Interviewer: The target is the phage tail assembly chaperone protein (E, or 41 or 14) from Gammaproteobacteria, possibly a single domain of it: MSDASGKAVVTVGKGDSAWDVVVSELTVAQMRQVMLNNPWPGEEASEEDLVHYQLDNFLFEDCRLCDLSVIAGLDKAKLSTLTGSDLRKILAKAKELNPDFFGALGRIQGARKSF

The starting minibinder is: MMYPLAFLSRRQRREARRFLRRFLPFLDRQLRRFLRDNPGDEAARRAMRRMHRRNKRRAREMIRFLEEMD

Designer: All structures and binding effects discussed here are computed, and none is measured.

Interviewer: The first mutant makes the binder swaps F7E and L27F. F7, in a loop, rests against the target's M35 and I108, while L27, in helix 2, only grazes its Q54. Would you call the result a stronger or weaker binder?

Designer: Weaker, by prediction, so the starting design remains our reference. F27 reaches the target's Q54 and F58, but E7 finds no lasting partner. A charged side chain probably suits the greasy M35 and I108 patch poorly, though either swap could be responsible.

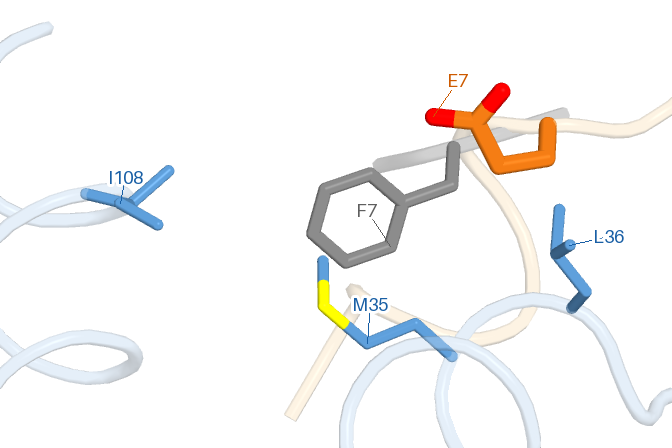
F7E near M35, L36 and I108, with the old side chain gray, the new one orange and the target's residues blue. Each close-up shows one of several predicted models, with close polar atoms joined by dashes; the text goes by what most predictions agree on, which may be fewer bonds.

Interviewer: Next come A16M, F23M and R64Q. In helix 2, A16 touches the target's W40, and F23 its Y53, Q54 and F58. The binder's R64 has no regular partner. Gain, loss, or wash?

Designer: A predicted gain, and this becomes the reference. M16 lies against the target's W40, joined by the binder's Q12. M23 meets the target's L50, Y53 and F58, and Q64 stays free. Flexible methionines may fit these rings more snugly, but this mutant cannot separate the swaps.

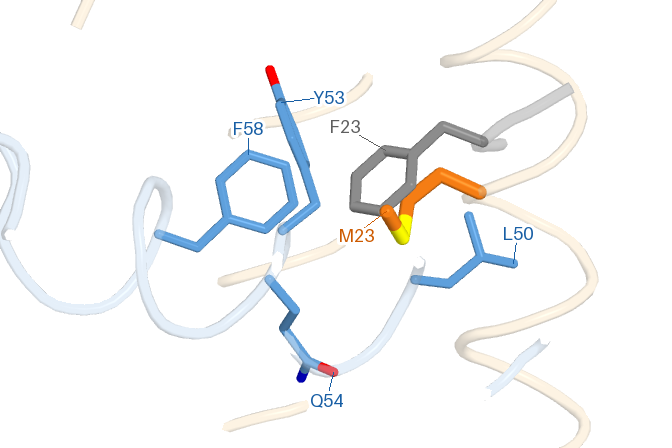
F23M beside the target's L50, Y53, Q54 and F58.

Interviewer: Any binding penalty from F19S, M23S and R58H? F19 sits among the target's W40, P41, L50 and Y53, and M23 against its L50, Y53 and F58. R58, in helix 3, touches the target's F58 and E61 and hydrogen-bonds to the F58 backbone.

Designer: Yes, a large predicted penalty. The binder cannot be placed reliably, so its new contacts are unknown. Small polar serines would plausibly leave the hydrophobic surface uncovered, although H58 may contribute.

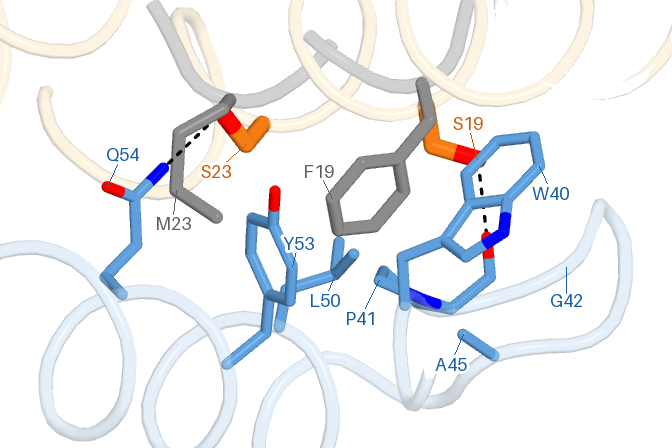
F19S and M23S near the target's W40, P41, L50 and Y53.

Interviewer: Can R22Y, F26E and R58Q be regarded as beneficial? R22 hydrogen-bonds to the target's backbone at E43 and A45, F26 covers its E47, L50 and V51, and R58 lies along its F58 and E61.

Designer: No, they are predicted to be severely detrimental, and no dependable complex emerges. Glutamate could be repelled by the target's E47, and tyrosine is unlikely to reproduce arginine's hydrogen bonds, but the blame cannot be divided.

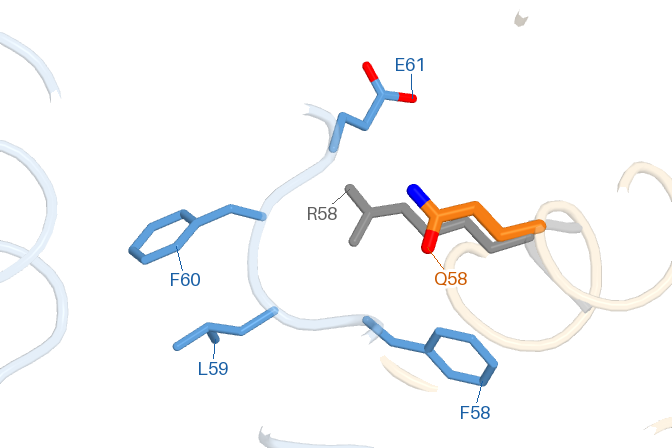
R58Q, with the mutant laid onto the reference's pose, near the target's F58, L59, F60 and E61.

Interviewer: Take F7L, L8F and N55F. F7 touches the target's M35 and I108, L8 its N38 and W40, and N55, in helix 3, its F58. Stronger or weaker?

Designer: Neither; predicted binding is comparable, and the reference stands. L7 shifts to the target's L36, F8 keeps only its N38, and F55 spreads over its Q54, F58 and L59. Extra packing from helix 3 might offset losses in the loop.

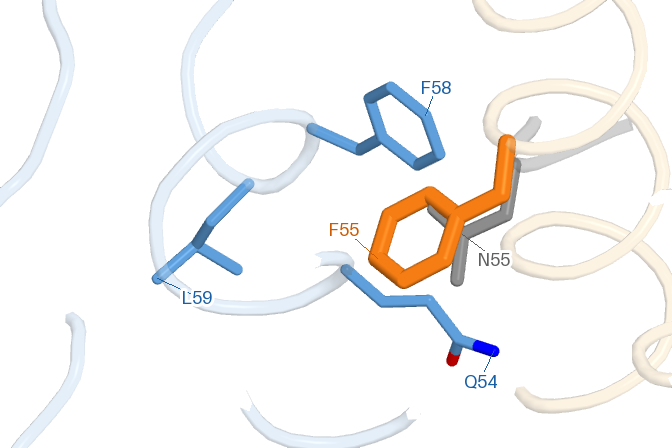
N55F beside the target's Q54, F58 and L59.

Interviewer: A quick check on M1E, at the binder's N-terminus, where methionine lies against the target's E61, D62 and C63: gain, loss, or wash?

Designer: A computed loss. E1 holds no stable contact, probably because the target's acidic E61 and D62 repel another negative charge.

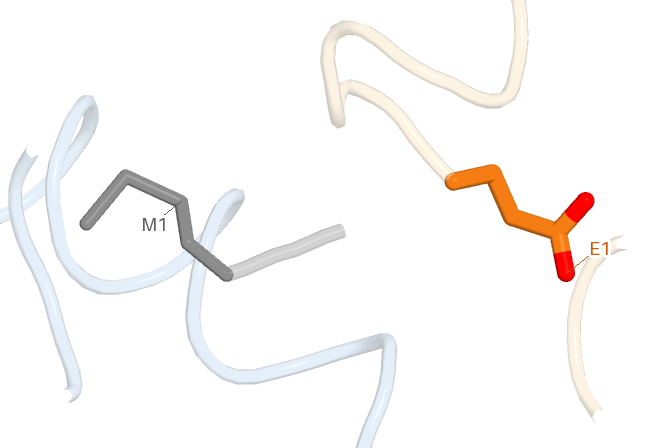
M1E, with the old binder laid onto the new pose and no target residue near enough to draw.

Interviewer: F26L replaces the helix 2 ring that covers the target's E47, L50 and V51. Does it cost anything?

Designer: Yes, a penalty is predicted. Leucine reaches only the target's L50, which the binder's M23 no longer touches. Being hydrophobic seems insufficient here, and the ring's breadth probably matters too.

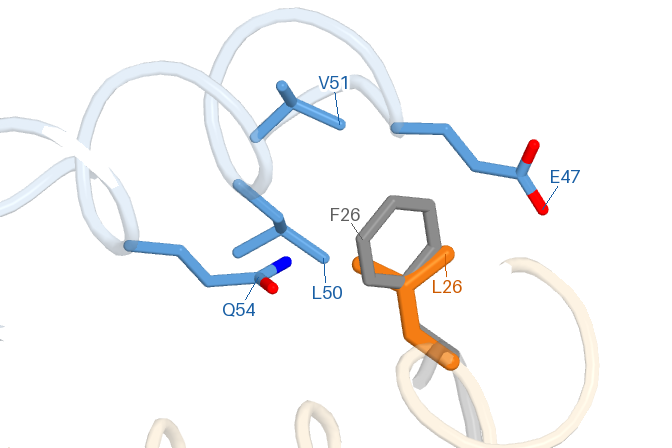
F26L beside the target's E47, L50, V51 and Q54.

Interviewer: Now M2Y, F19W and R57Y. M2, in helix 1, meets the target's Q109, F19 nestles among its W40, P41, L50 and Y53, and R57, in helix 3, just brushes its E61. Are these beneficial?

Designer: No, they are strongly detrimental in the prediction, which leaves the binder's position uncertain. Tryptophan may be too bulky for the space F19 fills, though the other swaps are suspects as well.

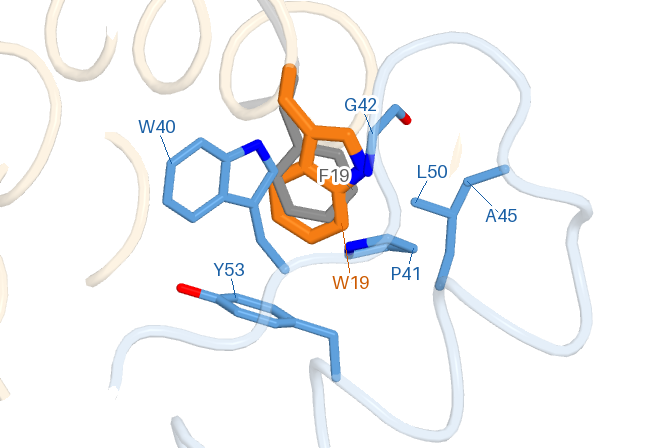
F19W among the target's W40, P41, L50 and Y53.

Interviewer: With M1Q, M16Q and A59M, would you expect a stronger or weaker binder? M1 touches the target's E61 through C63, M16 its W40, and A59, in helix 3, its F58.

Designer: Weaker, as modelled. Yet Q1 hydrogen-bonds to the target's backbone at N57, F60, E61 and C63, Q16 keeps W40 and bonds to Y53, and M59 stays on F58. The binder's L27 and N55 do lose their packing. Polar groups must shed water to be buried, so the new bonds may not repay that cost.

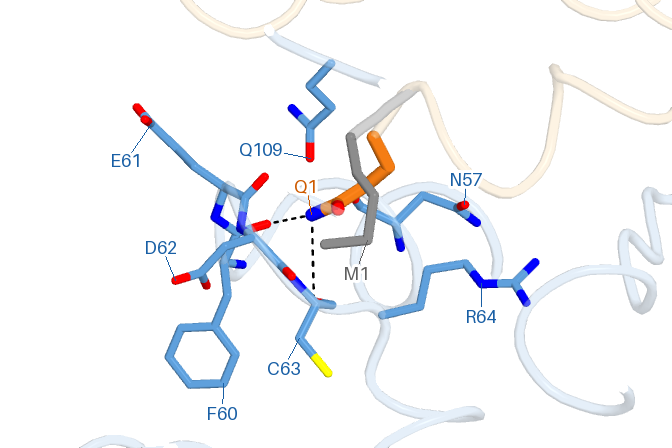
M1Q near the target's N57, F60, E61, D62 and C63.

Interviewer: What about L8R and R22D? L8 leans on the target's N38 and W40, and R22 bonds to its backbone at E43 and A45. Gain, loss, or wash?

Designer: A large predicted loss, with no trustworthy arrangement to inspect. Aspartate cannot donate hydrogen bonds to backbone carbonyls, and it would face an acidic loop on the target. That is a plausible cause, though L8R may hurt too.

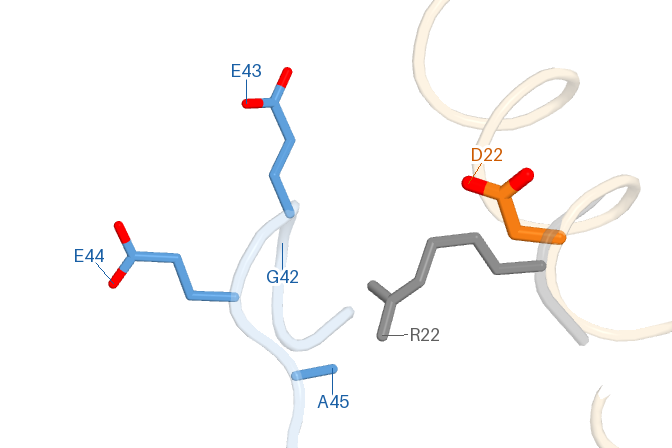
R22D beside the target's G42, E43, E44 and A45.

Interviewer: Any penalty from L5I, L8F and R33N? L5, in helix 1, skims the target's N38, L8 touches its N38 and W40, and R33, in helix 2, forms a salt bridge with its E47.

Designer: Yes, a heavy one is predicted. I5 still skims N38, F8 loses W40, and N33 has no partner. But the earlier mutant containing L8F also loses that contact and that salt bridge, and it comes out even, so the contacts don't explain a drop this large.

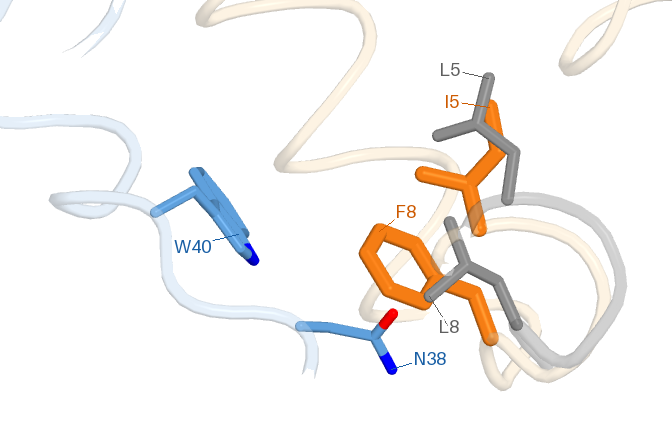
L8F and L5I near the target's N38 and W40.

Interviewer: F7I alone replaces the loop ring resting on the target's M35 and I108. Does that help engagement?

Designer: No, it is predicted to be detrimental. Like leucine earlier, isoleucine touches the target's L36 instead. The shorter, branched side chain probably lacks the ring's reach, a shortfall that leucine's companion swaps may mask.

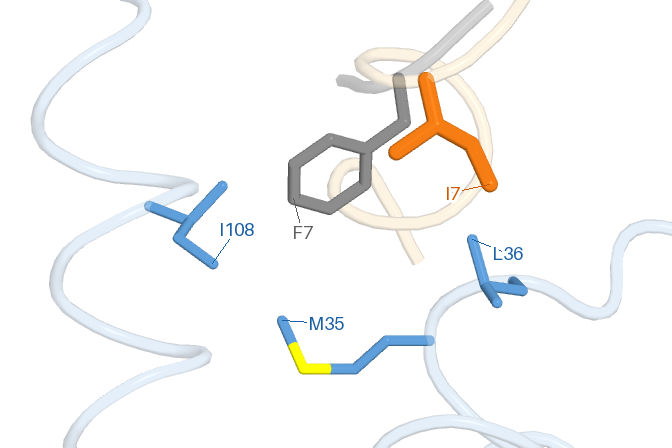
F7I beside the target's M35, L36 and I108.

Interviewer: If M1P replaces the methionine against the target's E61, D62 and C63, is the binder stronger or weaker?

Designer: Stronger, by prediction, and this is the new reference. P1 keeps those partners and adds the target's N57 and R64. The binder's Y3 also gains contact with the target's C63 and a hydrogen bond to its R64 backbone. Proline's compact, rigid ring may help seat the whole N-terminus.

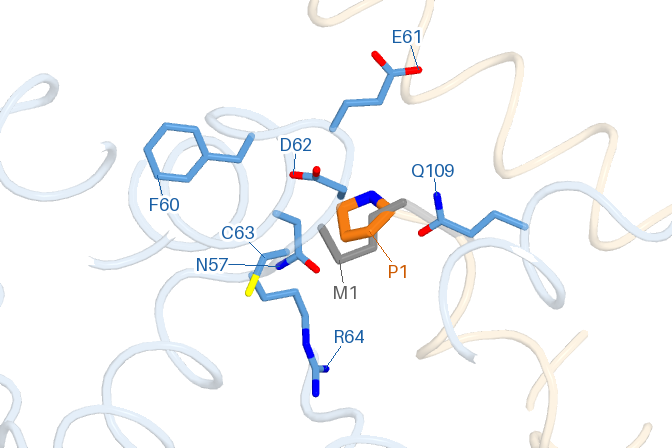
M1P among the target's N57, E61, D62, C63 and R64.

Interviewer: Consider P4A with R58M. P4, in helix 1, touches the target's N38 and R64, and its backbone bonds to N38. R58 lies along the target's F58 and E61, bonding to the backbone of F58 and L59. Gain, loss, or wash?

Designer: A computed gain, so both swaps join the reference. A4 keeps only the target's R64. M58 preserves the packing against F58 and E61, while the binder's R54 takes over the backbone bonds. That division of labour may be the advantage, but neither swap is tested alone.

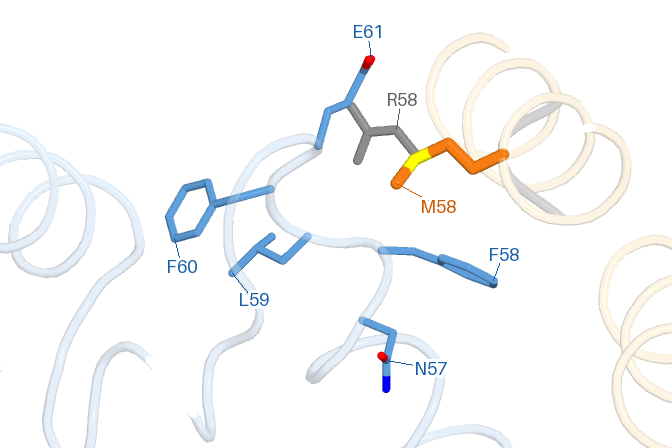
R58M beside the target's N57, F58, L59, F60 and E61.

Interviewer: Q64E changes a helix 3 residue with no sustained target contact. Is there a penalty?

Designer: None is predicted, and no bonus either, so the reference keeps Q64. E64 also has no partner, which presumably explains why its charge matters little.

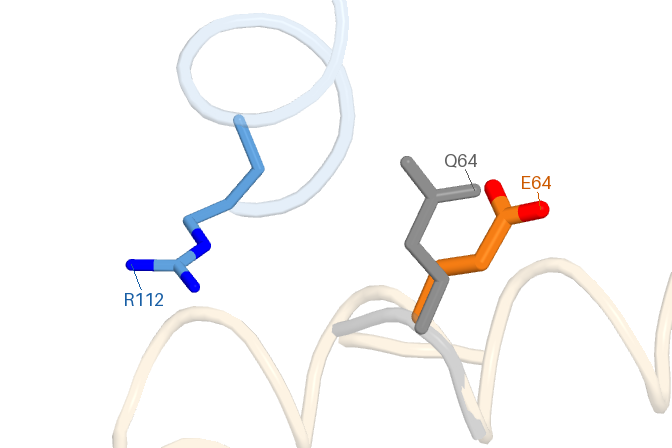
Q64E shown with the target's R112.

Interviewer: M16A restores the starting alanine where methionine rests on the target's W40. Can that be regarded as beneficial?

Designer: No, it is predicted to be highly detrimental. A16 still touches W40, and the binder's L5 and L20 now reach it too, but Q12 lets go, and the binder's N55 loses a hydrogen bond to the target's Q54. Methionine probably covers the broad tryptophan ring as a methyl group cannot, which suggests A16M contributes to the earlier gain.

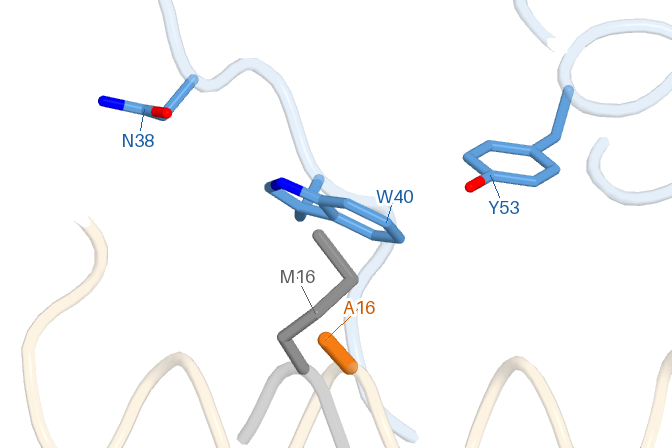
M16A near the target's N38, W40 and Y53.

Interviewer: N55H replaces the asparagine that bonds to the target's Q54 and touches its F58. Would you call that stronger or weaker?

Designer: Neither; computed binding is comparable, and N55 stays. Histidine keeps both interactions, and adds packing against Q54 and a bond to the F58 backbone. The contacts don't show why those additions bring no gain.

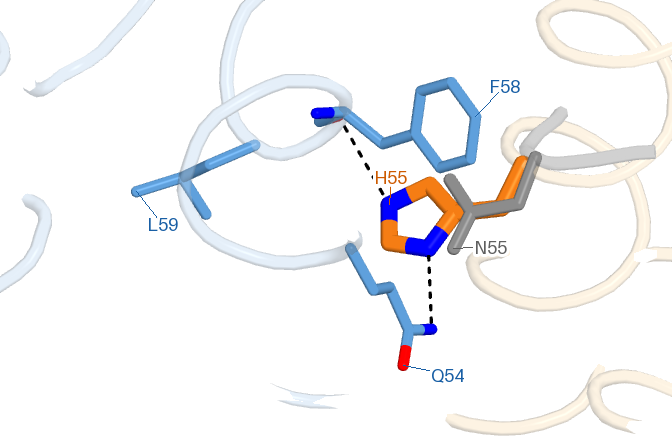
N55H beside the target's Q54, F58 and L59.

Interviewer: Which design comes out best overall?

Designer: The one carrying M1P, P4A, A16M, F23M, R58M and R64Q. It is predicted to bind far better than the start, with a confidently modelled interface. Its sequence is: PMYALAFLSRRQRREMRRFLRRMLPFLDRQLRRFLRDNPGDEAARRAMRRMHRRNKRMAREMIQFLEEMD

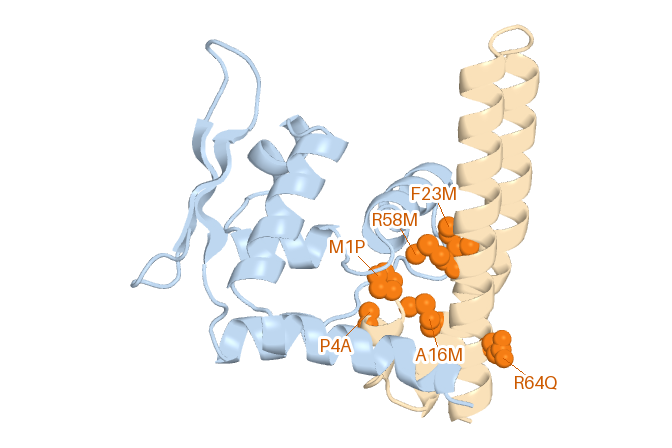
The whole final complex, with the target pale blue, the binder pale orange and the side chains that differ from the start as orange spheres.

Interviewer: So what does this target want from a binder?

Designer: The predictions favor a hydrophobic face on helix 2, with M16, F19, M23 and F26 covering the target's W40, P41, L50, V51, Y53 and F58. The clearest preferences are a long nonpolar side chain at binder position 16 and an aromatic ring at 26. Arginines border that face, with R22 bonding to the target's backbone around E43, and R29 and R33 pairing with its E47.

Elsewhere on the binder, they favor proline at position 1 and a phenylalanine ring at 7, with Y3 between them bonding to the target's D67. In helix 3, methionine suits position 58 against the target's F58, with R54 supplying backbone hydrogen bonds. Binder positions 55 and 64 look tolerant.

They argue against an acidic residue at binder position 1 and against smaller side chains at 7, 16 or 26. Less certainly, because those swaps come in groups, they disfavor acids at 7, 22 or 26, serines at 19 and 23, and tryptophan at 19. Extra hydrogen bonds alone are no assurance of better predicted binding.